# Side-chain edits to an antibody Fv modelled against a Thalassotalea CoA-binding protein

The antibody Fv covered a surface of short helical segments and loops on a CoA-binding protein from Thalassotalea, where lysines and arginines lay among leucine, isoleucine, proline and aromatic side chains.

Target sequence: MQDIIDTLKQVKTIALLGASDKPQRASHRVMAYLQQQGYRVLPVNPQLAGQTLHNEMVFASLADVVANISEPIDMVDVFRLPKYLAEIVEQCHTLAIGIIWTQLGVVDADAQALAQQYGIDMIVDRCPKIDIPTLQSQGLLSEPVHG

Starting Fv: VH: QVQLQQSGAELVKPGASVKLSCKASGYTDEEEEDYWVKQRPGQGLEWIGEIAFEVGKSNFNEKFKSKATLTVDKSSSTAYMQLSSLTSEDSAVYYCTRDEAFEYWGQGTLVTVSA VL: DIQMTQSPASLSVSVGETVTITCRASENLFMELAWYQQKQGKSPQLLVYAADKLQDGVPSRFSGSGSGTQYSLKINSLQSEDFGSYYCQHILYRRITFGGGTKLEIK

Structures and binding effects alike were a prediction model's estimates, presumably sensible but never measured. Numbering runs sequentially along each chain, binder residues are marked VH or VL, and the parent sequence means the best design at the time.

## Round 1: VL glutamate 32 to arginine

Changing VL glutamate 32 to arginine was predicted to be strongly deleterious, and was rejected. The glutamate had formed salt bridges with target Arg29 and Lys129, whereas the variant could not be placed reliably. Repulsion between positive charges was the likely cause.

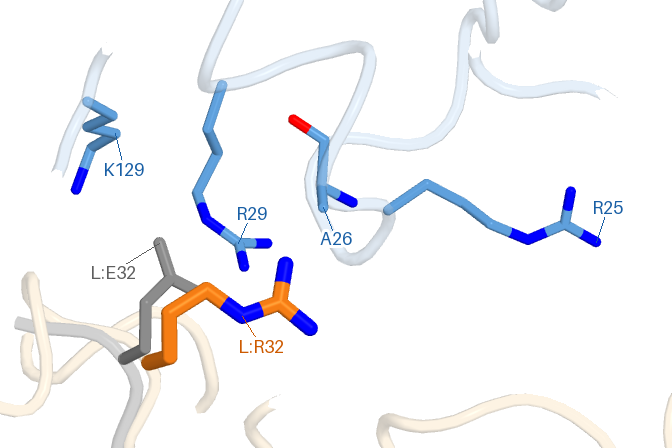
VL glutamate 32 (gray) to arginine (orange), superposed on the parent pose, with target Arg25, Ala26, Arg29 and Lys129 in blue. The close-ups each come from a single predicted structure, whose polar contacts are dashed; the text goes by what most predictions agree on, which may be fewer bonds.

## Round 2: VH valine 55 to aspartate

VH valine 55 to aspartate was superior by the score and entered the parent sequence. Valine had rested against target Lys83, which aspartate only grazed. A negative charge near that lysine may have helped even without a salt bridge.

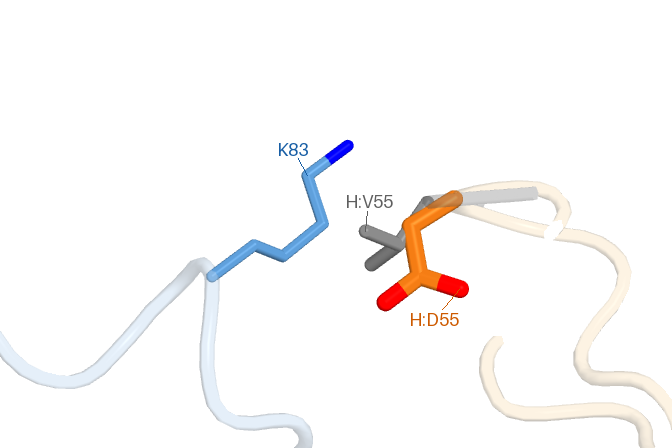
VH valine 55 to aspartate, with target Lys83.

## Round 3: VH glutamate 31 to arginine

VH glutamate 31 to arginine, far inferior by the score, was discarded. Glutamate had nestled against target Arg80, Leu81 and Tyr84, forming a salt bridge with Arg80 and a hydrogen bond to the Leu81 backbone. Arginine kept only the packing against Arg80, where the like charges presumably repelled.

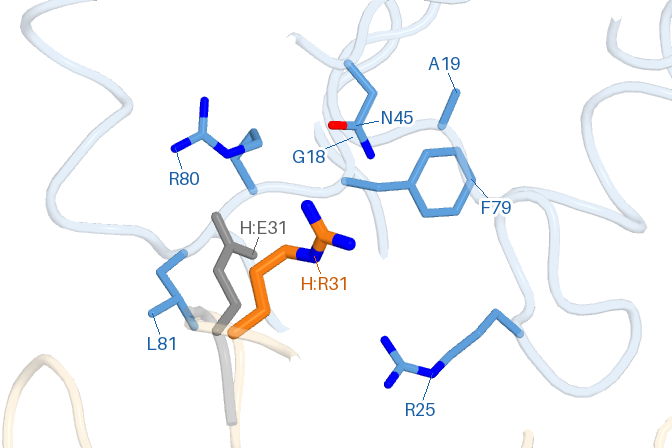
VH glutamate 31 to arginine, with target residues including Phe79, Arg80 and Leu81.

## Round 4: VH glutamate 31 to alanine and glutamate 100 to arginine

Together, VH glutamate 31 to alanine and VH glutamate 100 to arginine were predicted to be highly deleterious, and neither was kept. VH Glu100 had lain against target Arg25 and hydrogen-bonded to the Ala26 backbone. Neither replacement held a stable contact, the pose shifted, and VH Glu54 lost its packing against target Leu81 and its salt bridge to Lys83. The edits' separate effects remained unresolved.

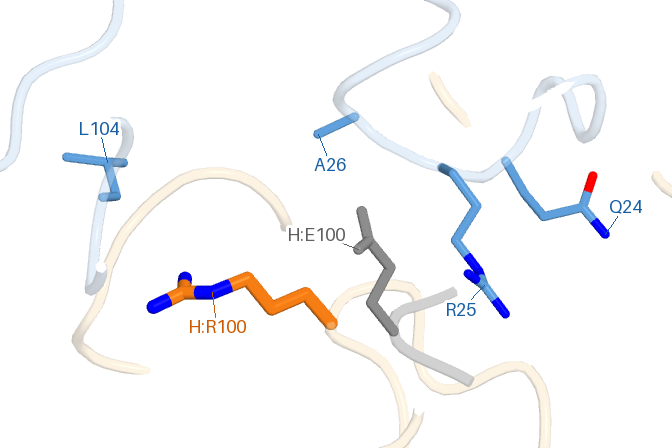
VH glutamate 100 to arginine, with target Gln24, Arg25, Ala26 and Leu104.

## Round 5: VH glutamate 31 to leucine

VH glutamate 31 to leucine was inferior by the score and was dropped. Leucine made no lasting contact, and the Fv moved. Neighbouring residues gained contacts, but VH Glu30 approached the like-charged target Asp21, and salt bridges from VH Glu54 to target Lys83 and VH Asp99 to target Lys22 disappeared. Hydrophobic bulk apparently could not replace the carboxylate.

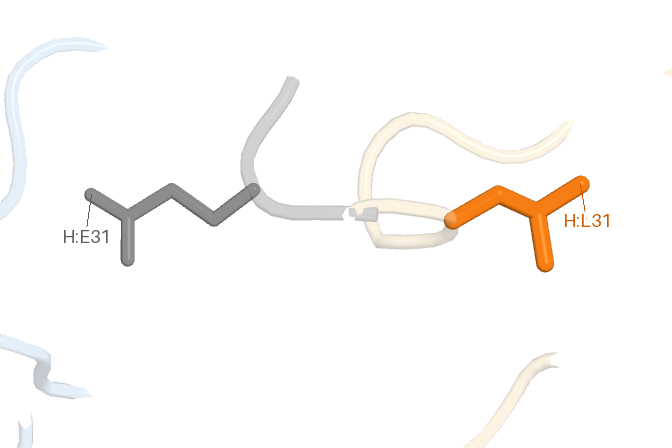
VH glutamate 31 to leucine, with the parent binder superposed on the variant's pose.

## Round 6: VL tyrosine 49 to isoleucine

The framework edit VL tyrosine 49 to isoleucine was predicted to be neutral, so tyrosine stayed. Both side chains lay against target Pro23 and Gln24, suggesting that the ring was dispensable. VH Glu103 replaced VL Gln55 in hydrogen-bonding to target Gln24, while VH Asp99 stopped packing against target Arg25.

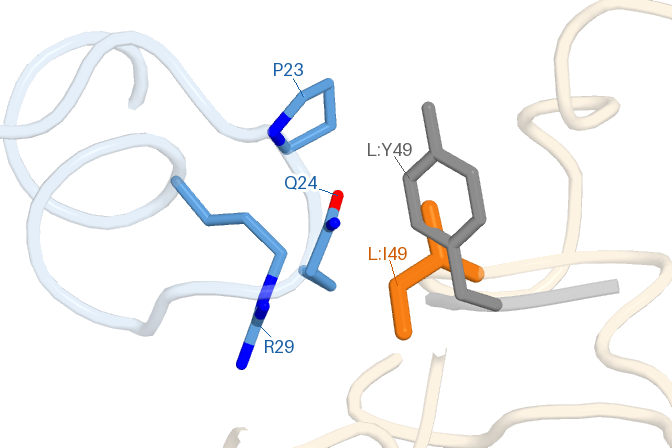
VL tyrosine 49 to isoleucine, with target Pro23, Gln24 and Arg29.

## Round 7: VL tyrosine 93 to phenylalanine

VL tyrosine 93 to phenylalanine scored about level with the parent sequence and was not adopted. Either ring met target Leu104, so the hydroxyl seemed unimportant. Elsewhere, VH Tyr27 gained a hydrogen bond to target Arg25.

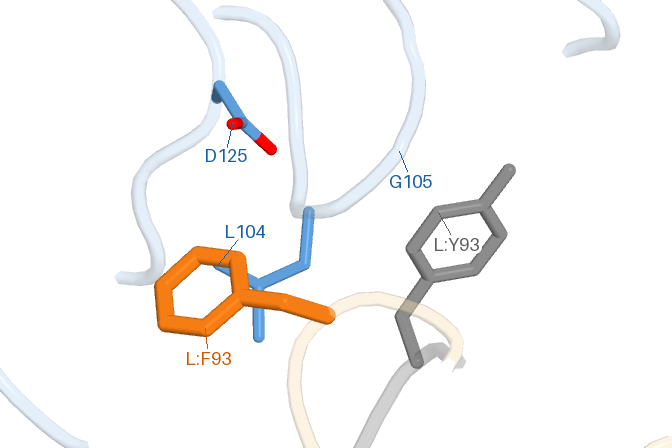
VL tyrosine 93 to phenylalanine, with target Leu104, Gly105 and Asp125.

## Round 8: VH glutamate 33 to phenylalanine

VH glutamate 33 to phenylalanine was predicted to be beneficial and was carried forward. Glutamate had scarcely reached target Leu81, whereas the ring packed against it. This nonpolar pairing plausibly outweighed the loss of packing between VH Glu54 and target Lys83.

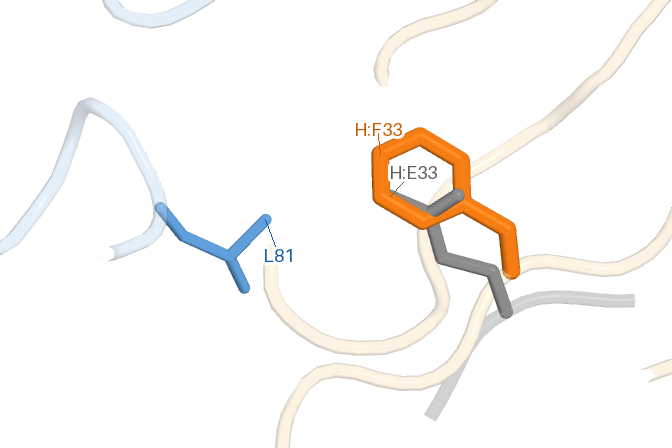
VH glutamate 33 to phenylalanine, with target Leu81.

## Round 9: VL alanine 50 to glutamine and arginine 94 to leucine

Combining VL alanine 50 to glutamine with VL arginine 94 to leucine gave a design far inferior by the score, and the parent sequence stood. Glutamine, like alanine, contacted target Arg29, while leucine lost the arginine's contact with target Gly105. VH Glu103 gained a hydrogen bond to target Gln24. These modest differences neither explained so large a decline nor singled out either edit.

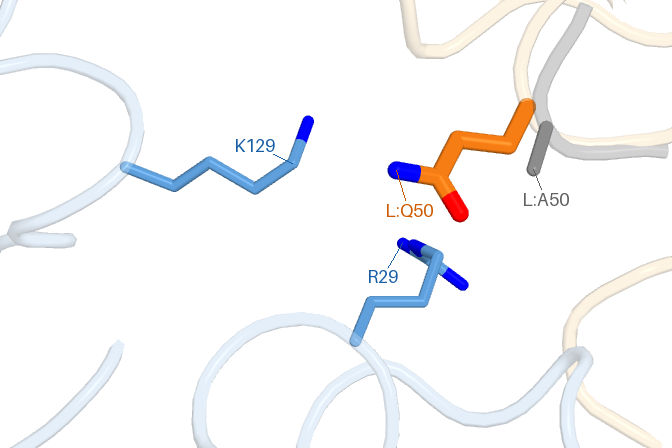
VL alanine 50 to glutamine, with target Arg29 and Lys129.

## Round 10: VH tyrosine 27 to valine

The prediction for VH tyrosine 27 to valine was neutral, and the edit was set aside. Tyrosine had only brushed target Lys22 and Arg25, so probably little was lost when valine engaged neither. VH Glu54 regained its packing against target Lys83.

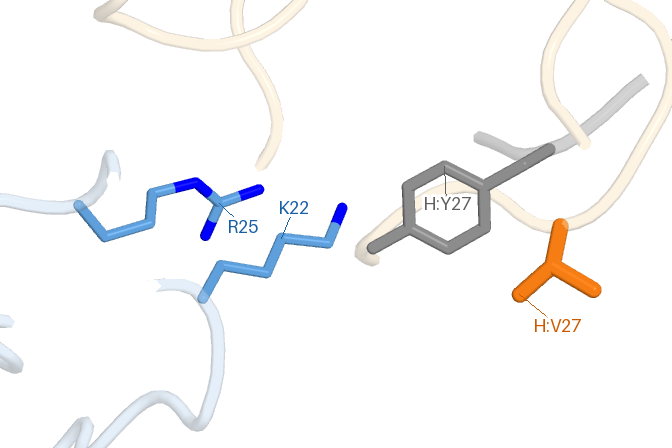
VH tyrosine 27 to valine, with target Lys22 and Arg25.

## Round 11: VH aspartate 29 to tyrosine and VL isoleucine 91 to leucine

VH aspartate 29 to tyrosine, paired with VL isoleucine 91 to leucine, was superior by the score, and both joined the parent sequence. Tyrosine exchanged the aspartate's salt bridge to target Arg25 for packing against Lys22 and Arg25. Leucine lost the isoleucine's marginal contact with target Arg29, and VH Glu54 lost its salt bridge to target Lys83. An aromatic ring can lie favorably along basic side chains, but neither edit was tested alone.

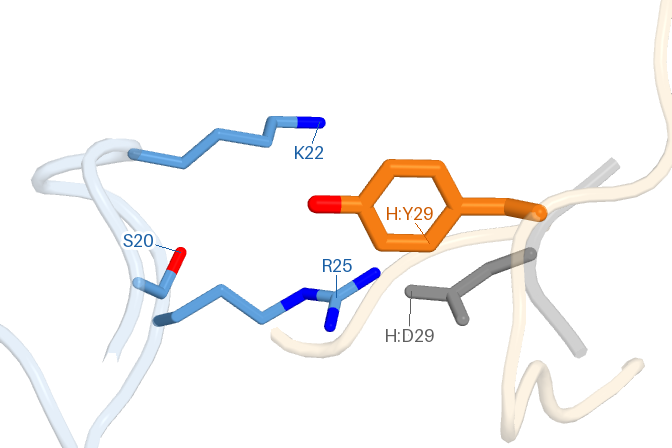
VH aspartate 29 to tyrosine, with target Ser20, Lys22 and Arg25.

## Round 12: VL glutamate 32 to tryptophan

VL glutamate 32 to tryptophan was predicted to be deleterious and was not retained. The indole spread over target Ala26, Arg29, Val30 and Lys129, and new hydrogen bonds formed elsewhere, but the glutamate's salt bridges vanished. As in round 1, negative charge appeared to matter more here than bulk.

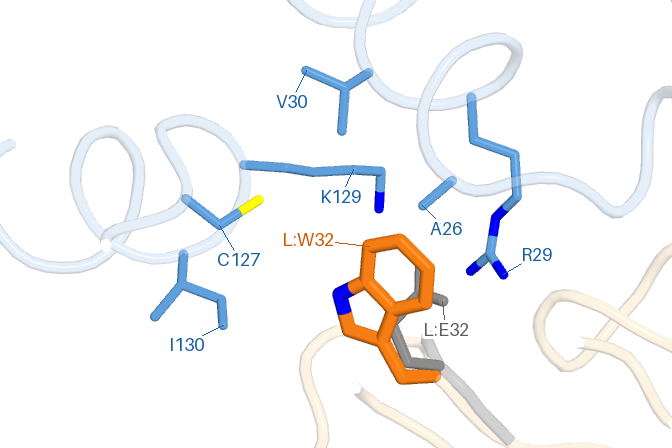
VL glutamate 32 to tryptophan, with target residues including Ala26, Arg29, Val30 and Lys129.

## Round 13: VL arginine 94 to lysine

VL arginine 94 to lysine left the score essentially unchanged, and arginine remained. Contact moved from target Gly105 to the adjacent Leu104, suggesting that either long, basic side chain fitted.

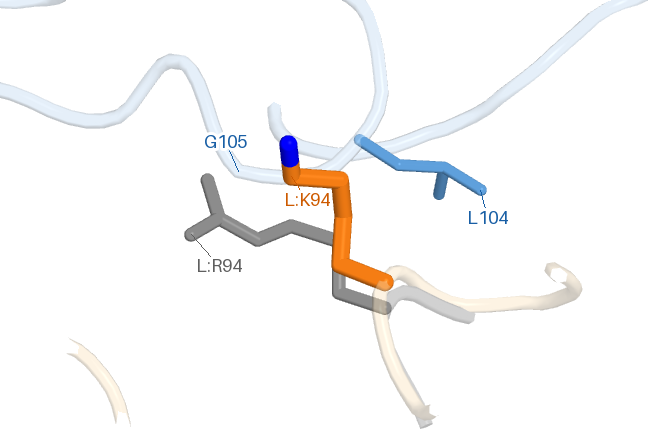
VL arginine 94 to lysine, with target Leu104 and Gly105.

## Round 14: VL arginine 95 to proline

VL arginine 95 to proline was predicted to be beneficial and was kept. Neither residue consistently touched the target, and VH Glu54 lost packing against target Tyr84, so the contacts offered no explanation. Proline may have stiffened CDR-L3.

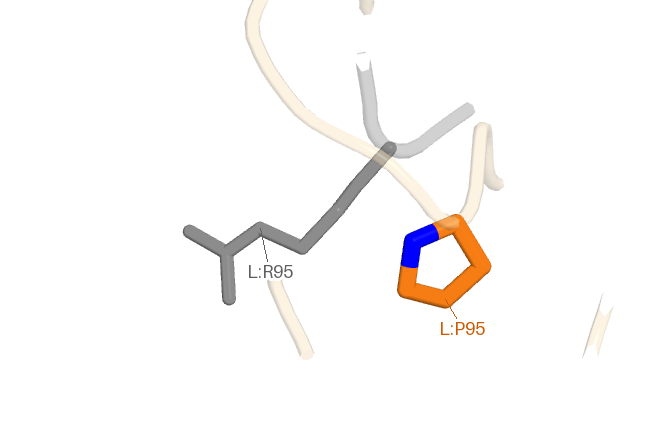
VL arginine 95 to proline, with no target residue near enough to be drawn.

## The accumulated edits and the target's preferences

The best design, far superior to the start by the score, had acquired VH Tyr29, Phe33 and Asp55, and VL Leu91 and Pro95. Its interface was predicted with confidence.

Final Fv: VH: QVQLQQSGAELVKPGASVKLSCKASGYTYEEEFDYWVKQRPGQGLEWIGEIAFEDGKSNFNEKFKSKATLTVDKSSSTAYMQLSSLTSEDSAVYYCTRDEAFEYWGQGTLVTVSA VL: DIQMTQSPASLSVSVGETVTITCRASENLFMELAWYQQKQGKSPQLLVYAADKLQDGVPSRFSGSGSGTQYSLKINSLQSEDFGSYYCQHLLYRPITFGGGTKLEIK

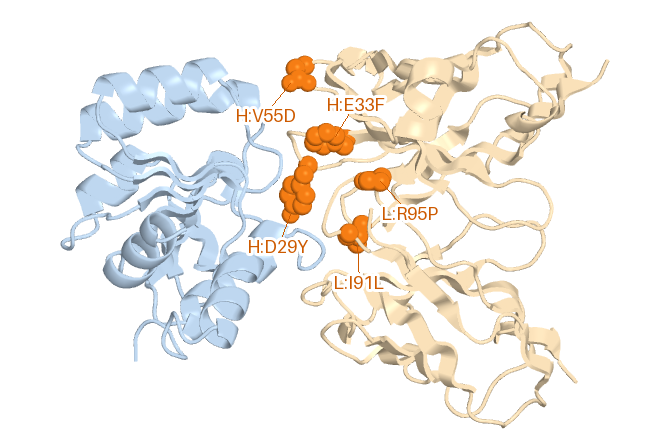
The final complex, with the target pale blue, the binder pale orange and the altered side chains as orange spheres.

The predictions favored acidic side chains facing the target's basic residues, most clearly VH Glu31 at target Arg80 and VL Glu32 at target Arg29 and Lys129. VH Asp99, Glu100 and Glu103 engaged the target from Lys22 to Ala26, although none was edited alone.

Around these charges, the favored design supplied aromatic and nonpolar packing: VH Phe33 on target Leu81, VL Phe30 and Leu92 on target Ile130, and VH Tyr29, whose own benefit was uncertain, on target Lys22 and Arg25. VL position 49 accepted tyrosine or isoleucine, and VL position 93 tyrosine or phenylalanine. The predictions disfavored pairing VL Gln50 with VL Leu94, and replacing VH Glu31 or VL Glu32 with a hydrophobic or, especially, a positively charged side chain.